# Editing a nanobody against a DNA polymerase beta domain

The target was a DNA polymerase beta domain protein region from the Terrabacteria group, and the binder was a 118-residue nanobody.

Target sequence: MIEELLVEARQQLLDSELERILPLLEEEYAADAVYLFGSAATGDVHQWSDLDLVIIKETDQRFLDRIKDVIELVQPQVGMDIIVYTPQEFGRLSEERPFVREEILAKSKVLCAK

Starting nanobody: EVQLVESGGGLVQPGGSLRLSCTASGMSSHFKSLGWYRQAPGNQRELAATIHVAGVTTYADSVKGRFTISRDKNTVYLQMNSLKPEDTAVYYCHLIESRYPYPDEHYWGQGTQVTVSS

Backbone model:
Amino acid sequence: MIEELLVEARQQLLDSELERILPLLEEEYAADAVYLFGSAATGDVHQWSDLDLVIIKETDQRFLDRIKDVIELVQPQVGMDIIVYTPQEFGRLSEERPFVREEILAKSKVLCAK
Amino acid sequence: EVQLVESGGGLVQPGGSLRLSCTASGMSSHFKSLGWYRQAPGNQRELAATIHVAGVTTYADSVKGRFTISRDKNTVYLQMNSLKPEDTAVYYCHLIESRYPYPDEHYWGQGTQVTVSS
């Protein structure tokens, strides 16, 4: 009963945060795609659940600099794990890493894609 | 509304080739995967091949190395080489759309018959 209310409140907070940041990622960052994975994507939200994002962006930036740019742009208001891959990197990792195939490709929600 | 139209099925001898195509009209920017399932008489519908919006392909073990899936925008193709009698089935185009926060939506074509017989 009380836990259900906390989960509903967390869900609303996560939904509001996604609604806020998605235009920034699409329009300002110009992401090629944004995938949501983890508990928010599967609907297994708990009162402490975070947003797990994979962003696809053609870029020459170093891996950590991409993440810093996204964080500065969106100014997260909830816990947020951000990974940014180029299309080529994501394709390769999808072939090499079961986590990418099983948790990201299979279970993700596609928030946007070009 | 989403509509999936398959073509390319037919009758072919063992060792032959066919190319299936499927056009997904009305597909949204939330498309997640396009692919092909197949169903032989008396069997459950099973995966043959899929291609994810990110470009990653997945194949059933039984077709790996013989089938190749590809996509050009809203059209998906299945090149089927070295066909065997056990490949005989109705092949269904399958689309998954994934729109947060809703459950995934699944769309199916009407199916196209592939028959491999001497």

The site combined target strand residues, including Tyr35 and the stretch from Lys109 to Ala113, with neighboring helices. The nanobody's CDR1 loop lay by target Ala106 and Val110, CDR2 faced Tyr35, Phe90 and Leu105, and CDR3 reached Gln11, Asp15 and Lys109. Numbering is sequential along each chain and follows no antibody scheme.

Each step edited the best design so far, called the parent. All structures and effects on binding were computed, and none has been tested experimentally.

## Step 1: His52Asn

His52Asn reduced predicted target engagement relative to the parent. In CDR2, His52 had rested against target Tyr35 and Leu105. Asparagine is polar but smaller and has no ring, so it may have covered these side chains less well. The variant could not be placed reliably on the target.

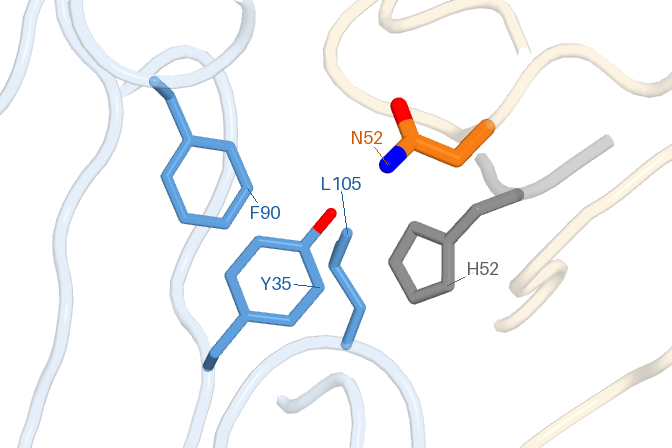
His52Asn near target Tyr35, Phe90 and Leu105, with the old side chain gray, the new one orange and target residues blue. Throughout, dashed lines are the polar contacts of just the one model drawn; a bond that most other predictions lack is treated as absent in the text.

## Step 2: Ser29Ala and Tyr100Arg

In terms of predicted binding, Ser29Ala with Tyr100Arg was a setback. Ser29 in CDR1 had only grazed target Ala113, whereas Tyr100 in CDR3 had hydrogen-bonded to target Gln11 and Asp15 and lain against Leu18, Leu36, Lys109 and Leu111. Arginine might pair with the aspartate but would probably suit the leucines poorly. No dependable complex emerged, and the two effects could not be separated.

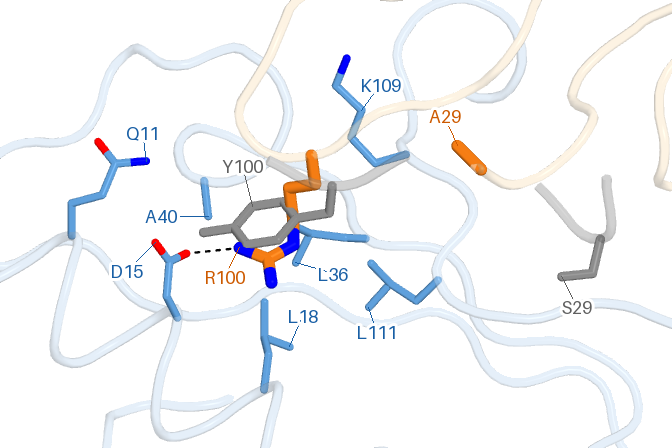
Tyr100Arg and Ser29Ala, with target Gln11, Asp15, Leu18, Leu36 and Leu111.

## Step 3: Ser29Ile

Ser29Ile was predicted to make the binder far inferior to the parent. The serine's marginal contact with target Ala113 did not explain so large a loss. A bulky, beta-branched side chain may have distorted CDR1, although the variant's placement was uncertain.

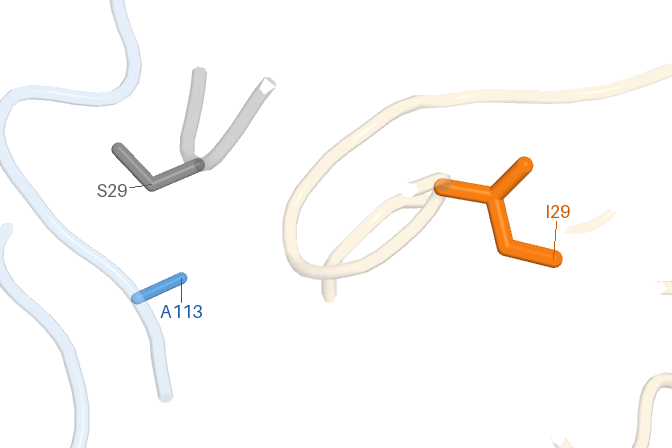
Ser29Ile superimposed on the parent's pose, beside target Ala113.

## Step 4: Ser98Tyr and Tyr100Leu

Ser98Tyr with Tyr100Leu appeared to leave computed affinity much lower. In CDR3, Ser98 had sat against target Val110, where tyrosine would need far more room. Leucine at binder position 100 remained hydrophobic but had no hydroxyl for target Gln11 and Asp15. Either edit could have been responsible, and the model offered no clear binding mode.

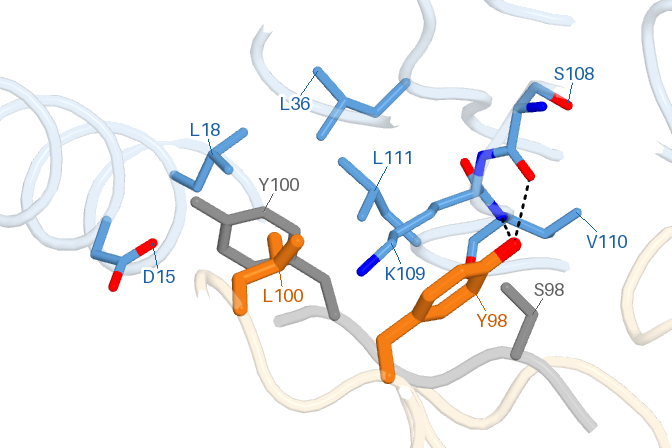
Ser98Tyr and Tyr100Leu, with target Asp15, Leu18, Leu36 and Ser108 to Leu111.

## Step 5: Ser98Gln

The modeled effect of Ser98Gln was weaker engagement of the target. Glutamine preserved polarity while lengthening the side chain next to target Val110. With no trustworthy structure for the variant, crowding against the target strand was only an inference.

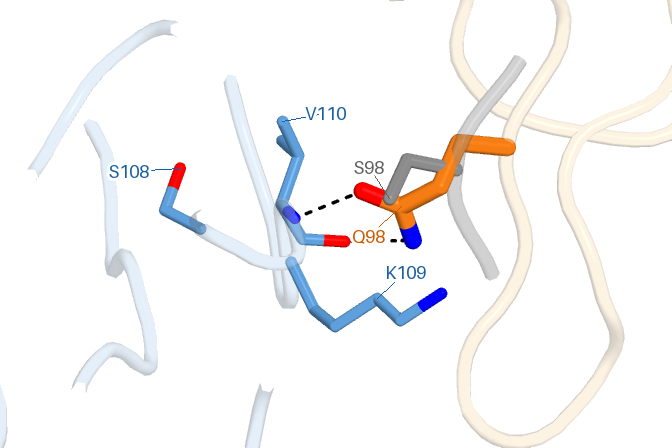
Ser98Gln beside target Ser108, Lys109 and Val110.

## Step 6: Ser98Leu

For predicted binding, Ser98Leu was a large move backward. Leucine is ordinarily a good partner for a valine such as target Val110, yet this variant found no convincing fit. Together with the glutamine result, this suggested that size mattered here whatever the polarity.

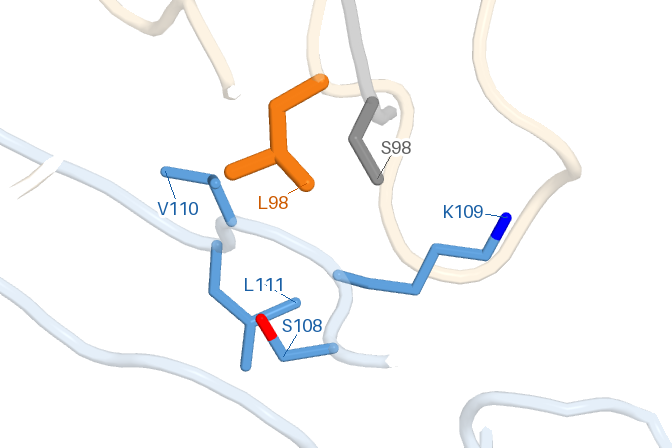
Ser98Leu overlaid on the parent's pose, with target Ser108 to Leu111.

## Step 7: Val56Ser and Tyr100Glu

Val56Ser with Tyr100Glu was expected to make a far poorer binder. Val56 in CDR2 had touched target Ser94 and Leu105, and serine offered less nonpolar surface. Glutamate at binder position 100 would bring negative charge to target Asp15 and the nearby leucines. Both were plausible costs, but the new contacts could not be established.

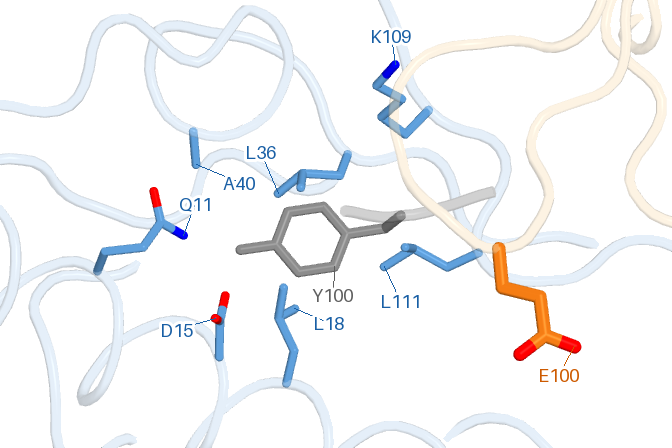
Tyr100Glu overlaid on the parent's pose, with target Gln11, Asp15, Leu18, Leu36 and Leu111.

## Step 8: Tyr102Trp and Asp104Asn

Tyr102Trp with Asp104Asn seemed to lower the predicted affinity. Both CDR3 residues had engaged target Lys109, Tyr102 through a backbone hydrogen bond and Asp104 through a salt bridge. Asparagine removed the charge, and tryptophan's bulk may have shifted the loop. The complex was poorly defined, and the starting design remained the parent.

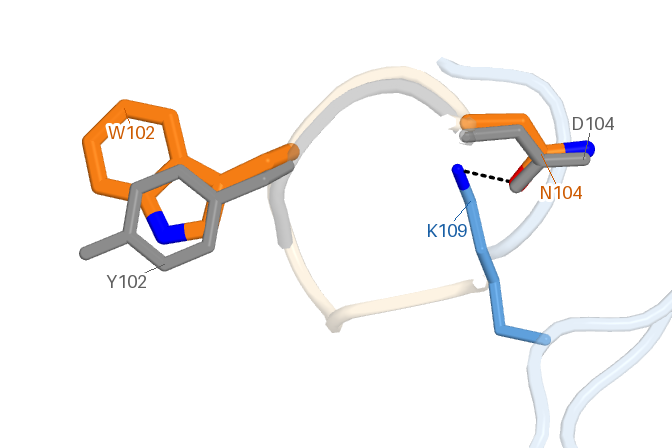
Tyr102Trp and Asp104Asn, with target Lys109.

## Step 9: Val53Pro

Val53Pro greatly improved predicted engagement, and the variant became the parent. In CDR2, valine had met only target Tyr35, whereas proline also reached Val110 and Ala113. Its compact ring restricts the backbone and may have settled the loop against these strand residues.

CDR1 gained too: Ser29 formed a backbone-to-backbone hydrogen bond with target Ala113, Phe31 met the same alanine, and Lys32 leaned on target Ala106. Binder His52, Ala54 and Val56 lost their respective contacts with target Tyr35, Phe90 and Ser94.

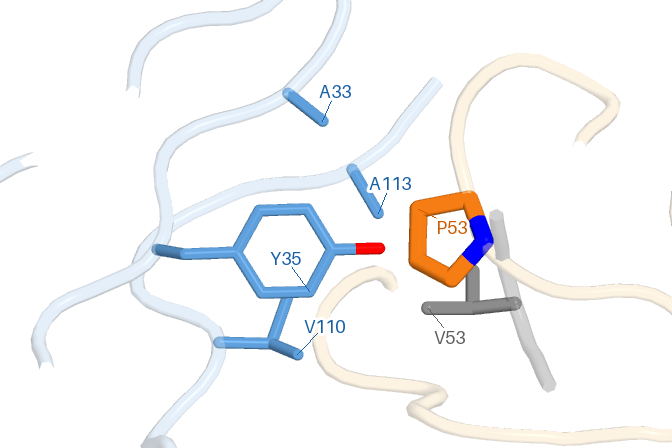
Val53Pro among target Ala33, Tyr35, Val110 and Ala113.

## Step 10: Ser98Arg

In modeled binding, Ser98Arg fell far behind the new parent. There, binder Ser98 both touched target Val110 and hydrogen-bonded to its backbone. A long, charged arginine probably could not reproduce that close approach, and its position remained unresolved.

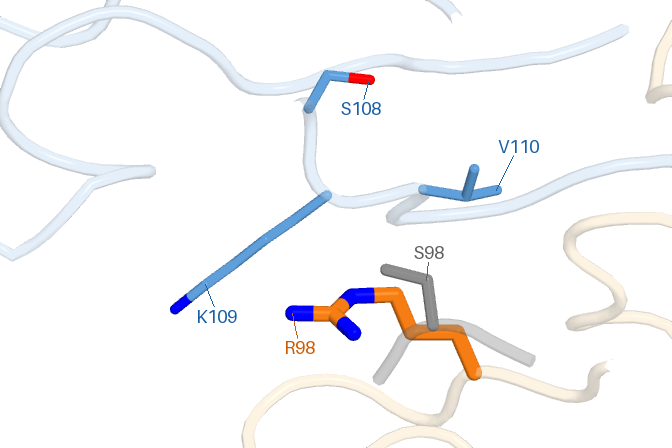
Ser98Arg beside target Ser108, Lys109 and Val110.

## Step 11: Pro53Phe

Pro53Phe made the binder much inferior, according to the prediction. Phenylalanine kept target Tyr35 but exchanged Val110 and Ala113 for Phe90, Ile104 and Leu105. Binder Phe31 and Ser98 also lost their packing against target Ala113 and Val110, respectively. New hydrophobic contact with the helices apparently could not replace a close fit to the strand.

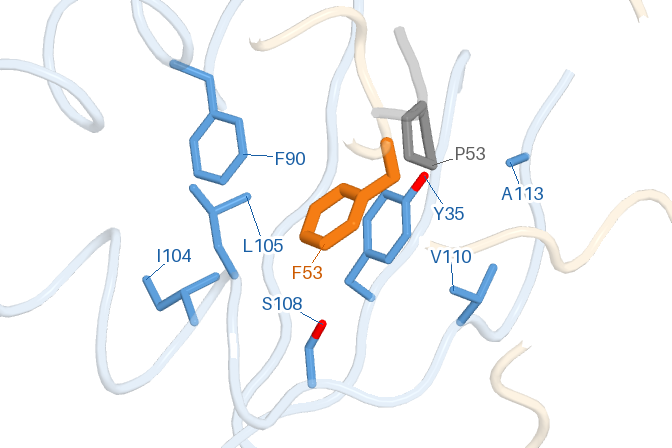
Pro53Phe with target Tyr35, Phe90, Ile104, Leu105, Val110 and Ala113.

## Step 12: Ser98Arg and Tyr102Phe

Ser98Arg with Tyr102Phe left expected affinity far lower. Binder Tyr102 had bonded to target Lys109 through its backbone, which phenylalanine could in principle still do. No credible arrangement was found, but arginine beside target Val110 had already been costly alone, so the result said little about phenylalanine.

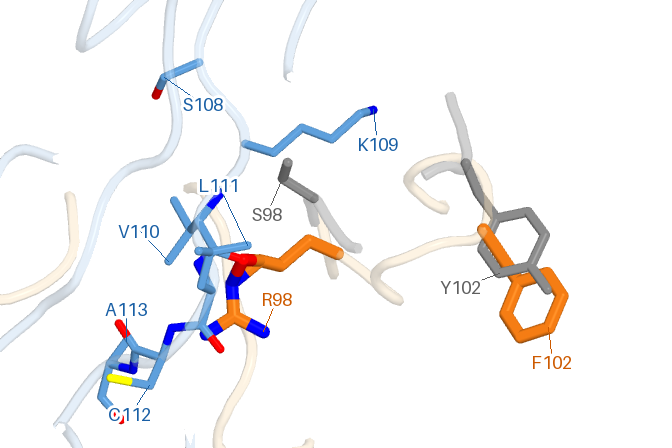
Ser98Arg and Tyr102Phe, with target Ser108 to Ala113.

## Step 13: Lys32Phe

Lys32Phe sharply reduced computed engagement. In CDR1, Lys32 had hydrogen-bonded to the backbone of target Ala106 and Ser108 while lying against Ala106 and Val110. An ammonium group suits the exposed carbonyls at a helix end, and phenylalanine cannot donate such bonds. That may explain why the variant lacked a well-defined binding mode.

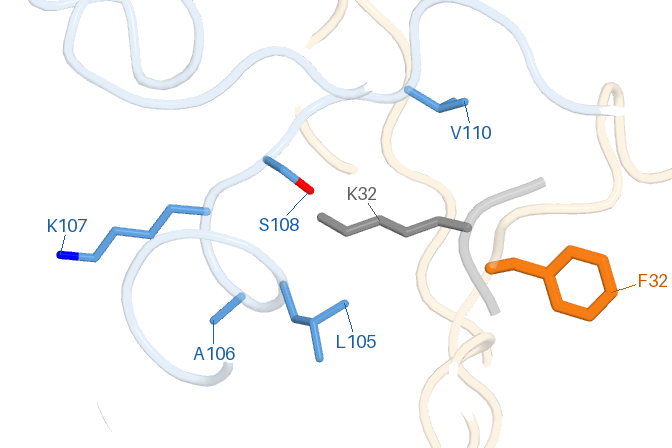
Lys32Phe with target Leu105 to Ser108 and Val110.

## Step 14: Ser29Val

In terms of predicted binding, Ser29Val was a major setback. Binder Ser29 had bonded to target Ala113 through backbone atoms, which valine also possesses, yet the variant could not be positioned with confidence. As with isoleucine, beta-branching may have disfavored the loop's shape.

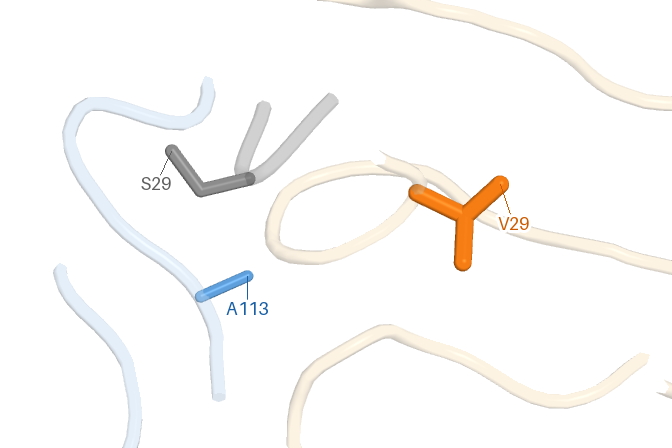
Ser29Val superimposed on the parent's pose, beside target Ala113.

## Step 15: Lys32Arg

Lys32Arg was predicted to yield a far weaker binder than the parent. Arginine retained the bonds to the backbone of target Ala106 and Ser108, but its packing moved from Val110 to Lys107. Binder Ser29 and Phe31 lost their hold on target Ala113, and binder His30 lost its bond to the Val110 backbone.

CDR2 gained contacts with target Tyr35 and Phe90. The charge was conserved, but the larger group seemed to draw CDR1 off the strand.

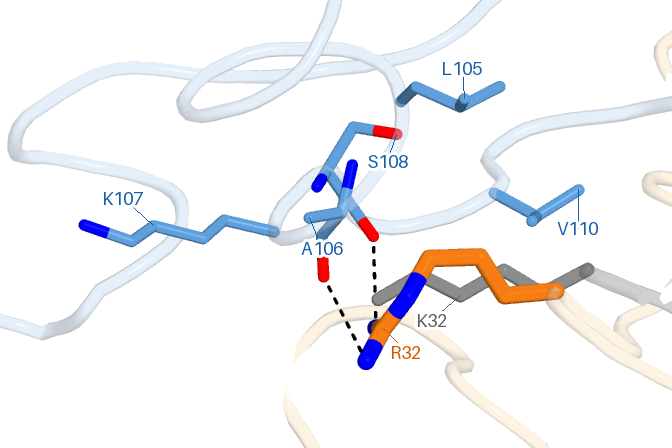
Lys32Arg with target Leu105 to Ser108 and Val110.

## Step 16: Asp104Trp

Asp104Trp appeared to leave modeled affinity much lower. The edit replaced CDR3's salt-bridge partner for target Lys109 with a large neutral ring. Lost charge or added bulk could have been the cause, and the structure was too uncertain to distinguish them.

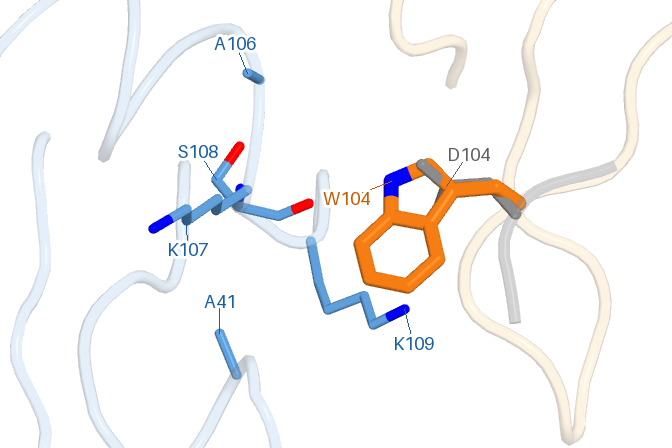
Asp104Trp overlaid on the parent's pose, with target Ala41 and Ala106 to Lys109.

## Step 17: Ser29Val and Ser98Gly

Ser29Val with Ser98Gly greatly diminished predicted engagement. The nanobody adopted a different pose, in which Val29 had no consistent target contact and Gly98 only brushed target Val110 to Ala113. Both serines' hydrogen bonds to that strand were gone. Because valine alone had been damaging, glycine's contribution remained unknown.

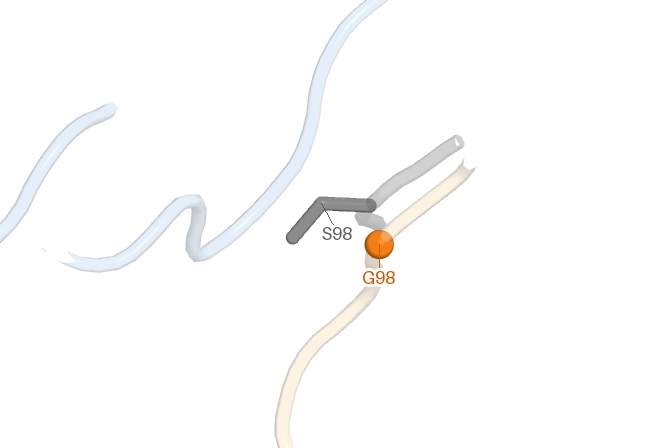
Ser98Gly, with the parent superimposed on the variant's pose.

## Step 18: Ser29Gly and Val56His

In computed binding, Ser29Gly with Val56His was an improvement, and both edits were carried forward. Binder Val56 had touched target Phe90 and Gly91 in the parent, whereas histidine met Gly91 and Ser94, perhaps suiting this partly polar helix surface.

Gly29 made no lasting contact, giving up the bond to target Ala113. Binder Phe31 also left Ala113, His30 traded its bond to target Val110 for packing, and Tyr102 lost its bond to target Lys109. These contacts did not readily explain the gain, and neither edit could be credited alone.

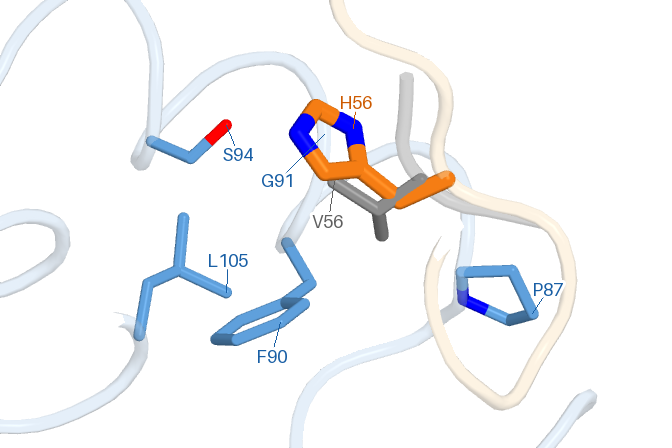
Val56His with target Pro87, Phe90, Gly91, Ser94 and Leu105.

## Step 19: His52Asn

His52Asn was predicted to make the binder superior to the parent, and it was kept. Histidine had rested on target Leu105, whereas asparagine merely skimmed Tyr35. The new contacts arose in CDR1: His30 met target Cys112, Phe31 regained target Ala113, and Lys32 added a bond to the backbone of target Leu105.

The same edit had been unfavorable in step 1, when histidine also lay against target Tyr35. With that contact already gone, a smaller residue may have cost less and let CDR1 settle closer.

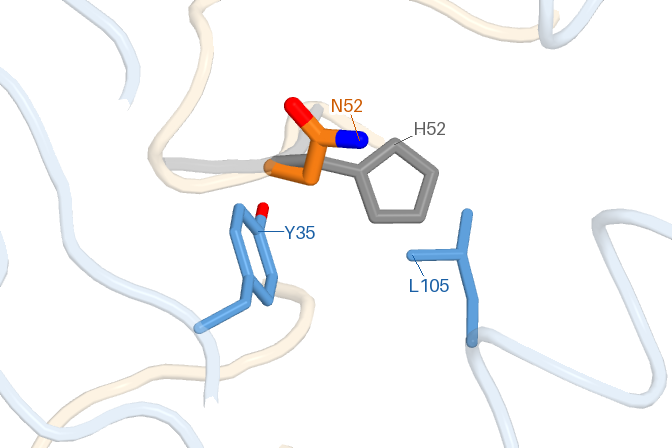
His52Asn beside target Tyr35 and Leu105.

## The final design: Ser29Gly, His52Asn, Val53Pro and Val56His

The design from step 19 was the best overall, with a confidently modeled interface and far better predicted binding than the start.

Final nanobody: EVQLVESGGGLVQPGGSLRLSCTASGMSGHFKSLGWYRQAPGNQRELAATINPAGHTTYADSVKGRFTISRDKNTVYLQMNSLKPEDTAVYYCHLIESRYPYPDEHYWGQGTQVTVSS

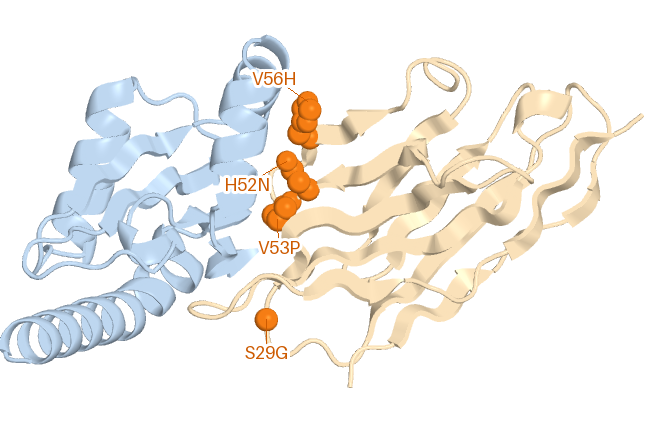
The final complex, with the target pale blue, the binder pale orange and side chains that differ from the start as orange spheres.

## What this target wants from a binder

The predictions favored a close fit along target Val110 to Ala113, supplied by binder His30, Phe31, a compact Pro53 and a small, hydrogen-bonding Ser98. They favored lysine specifically at binder position 32, facing the backbone of target Leu105, Ala106 and Ser108. Binder Tyr100 offered a ring to the target's leucines and a hydroxyl to Gln11 and Asp15, although it was never edited alone.

Binder His56, which finally hydrogen-bonded to target Glu95, was favored together with Gly29, and Asn52 only after the other retained edits were present. The predictions argued against beta-branched residues at binder position 29, arginine or phenylalanine at 32, phenylalanine at 53, larger side chains at 98 and tryptophan at 104.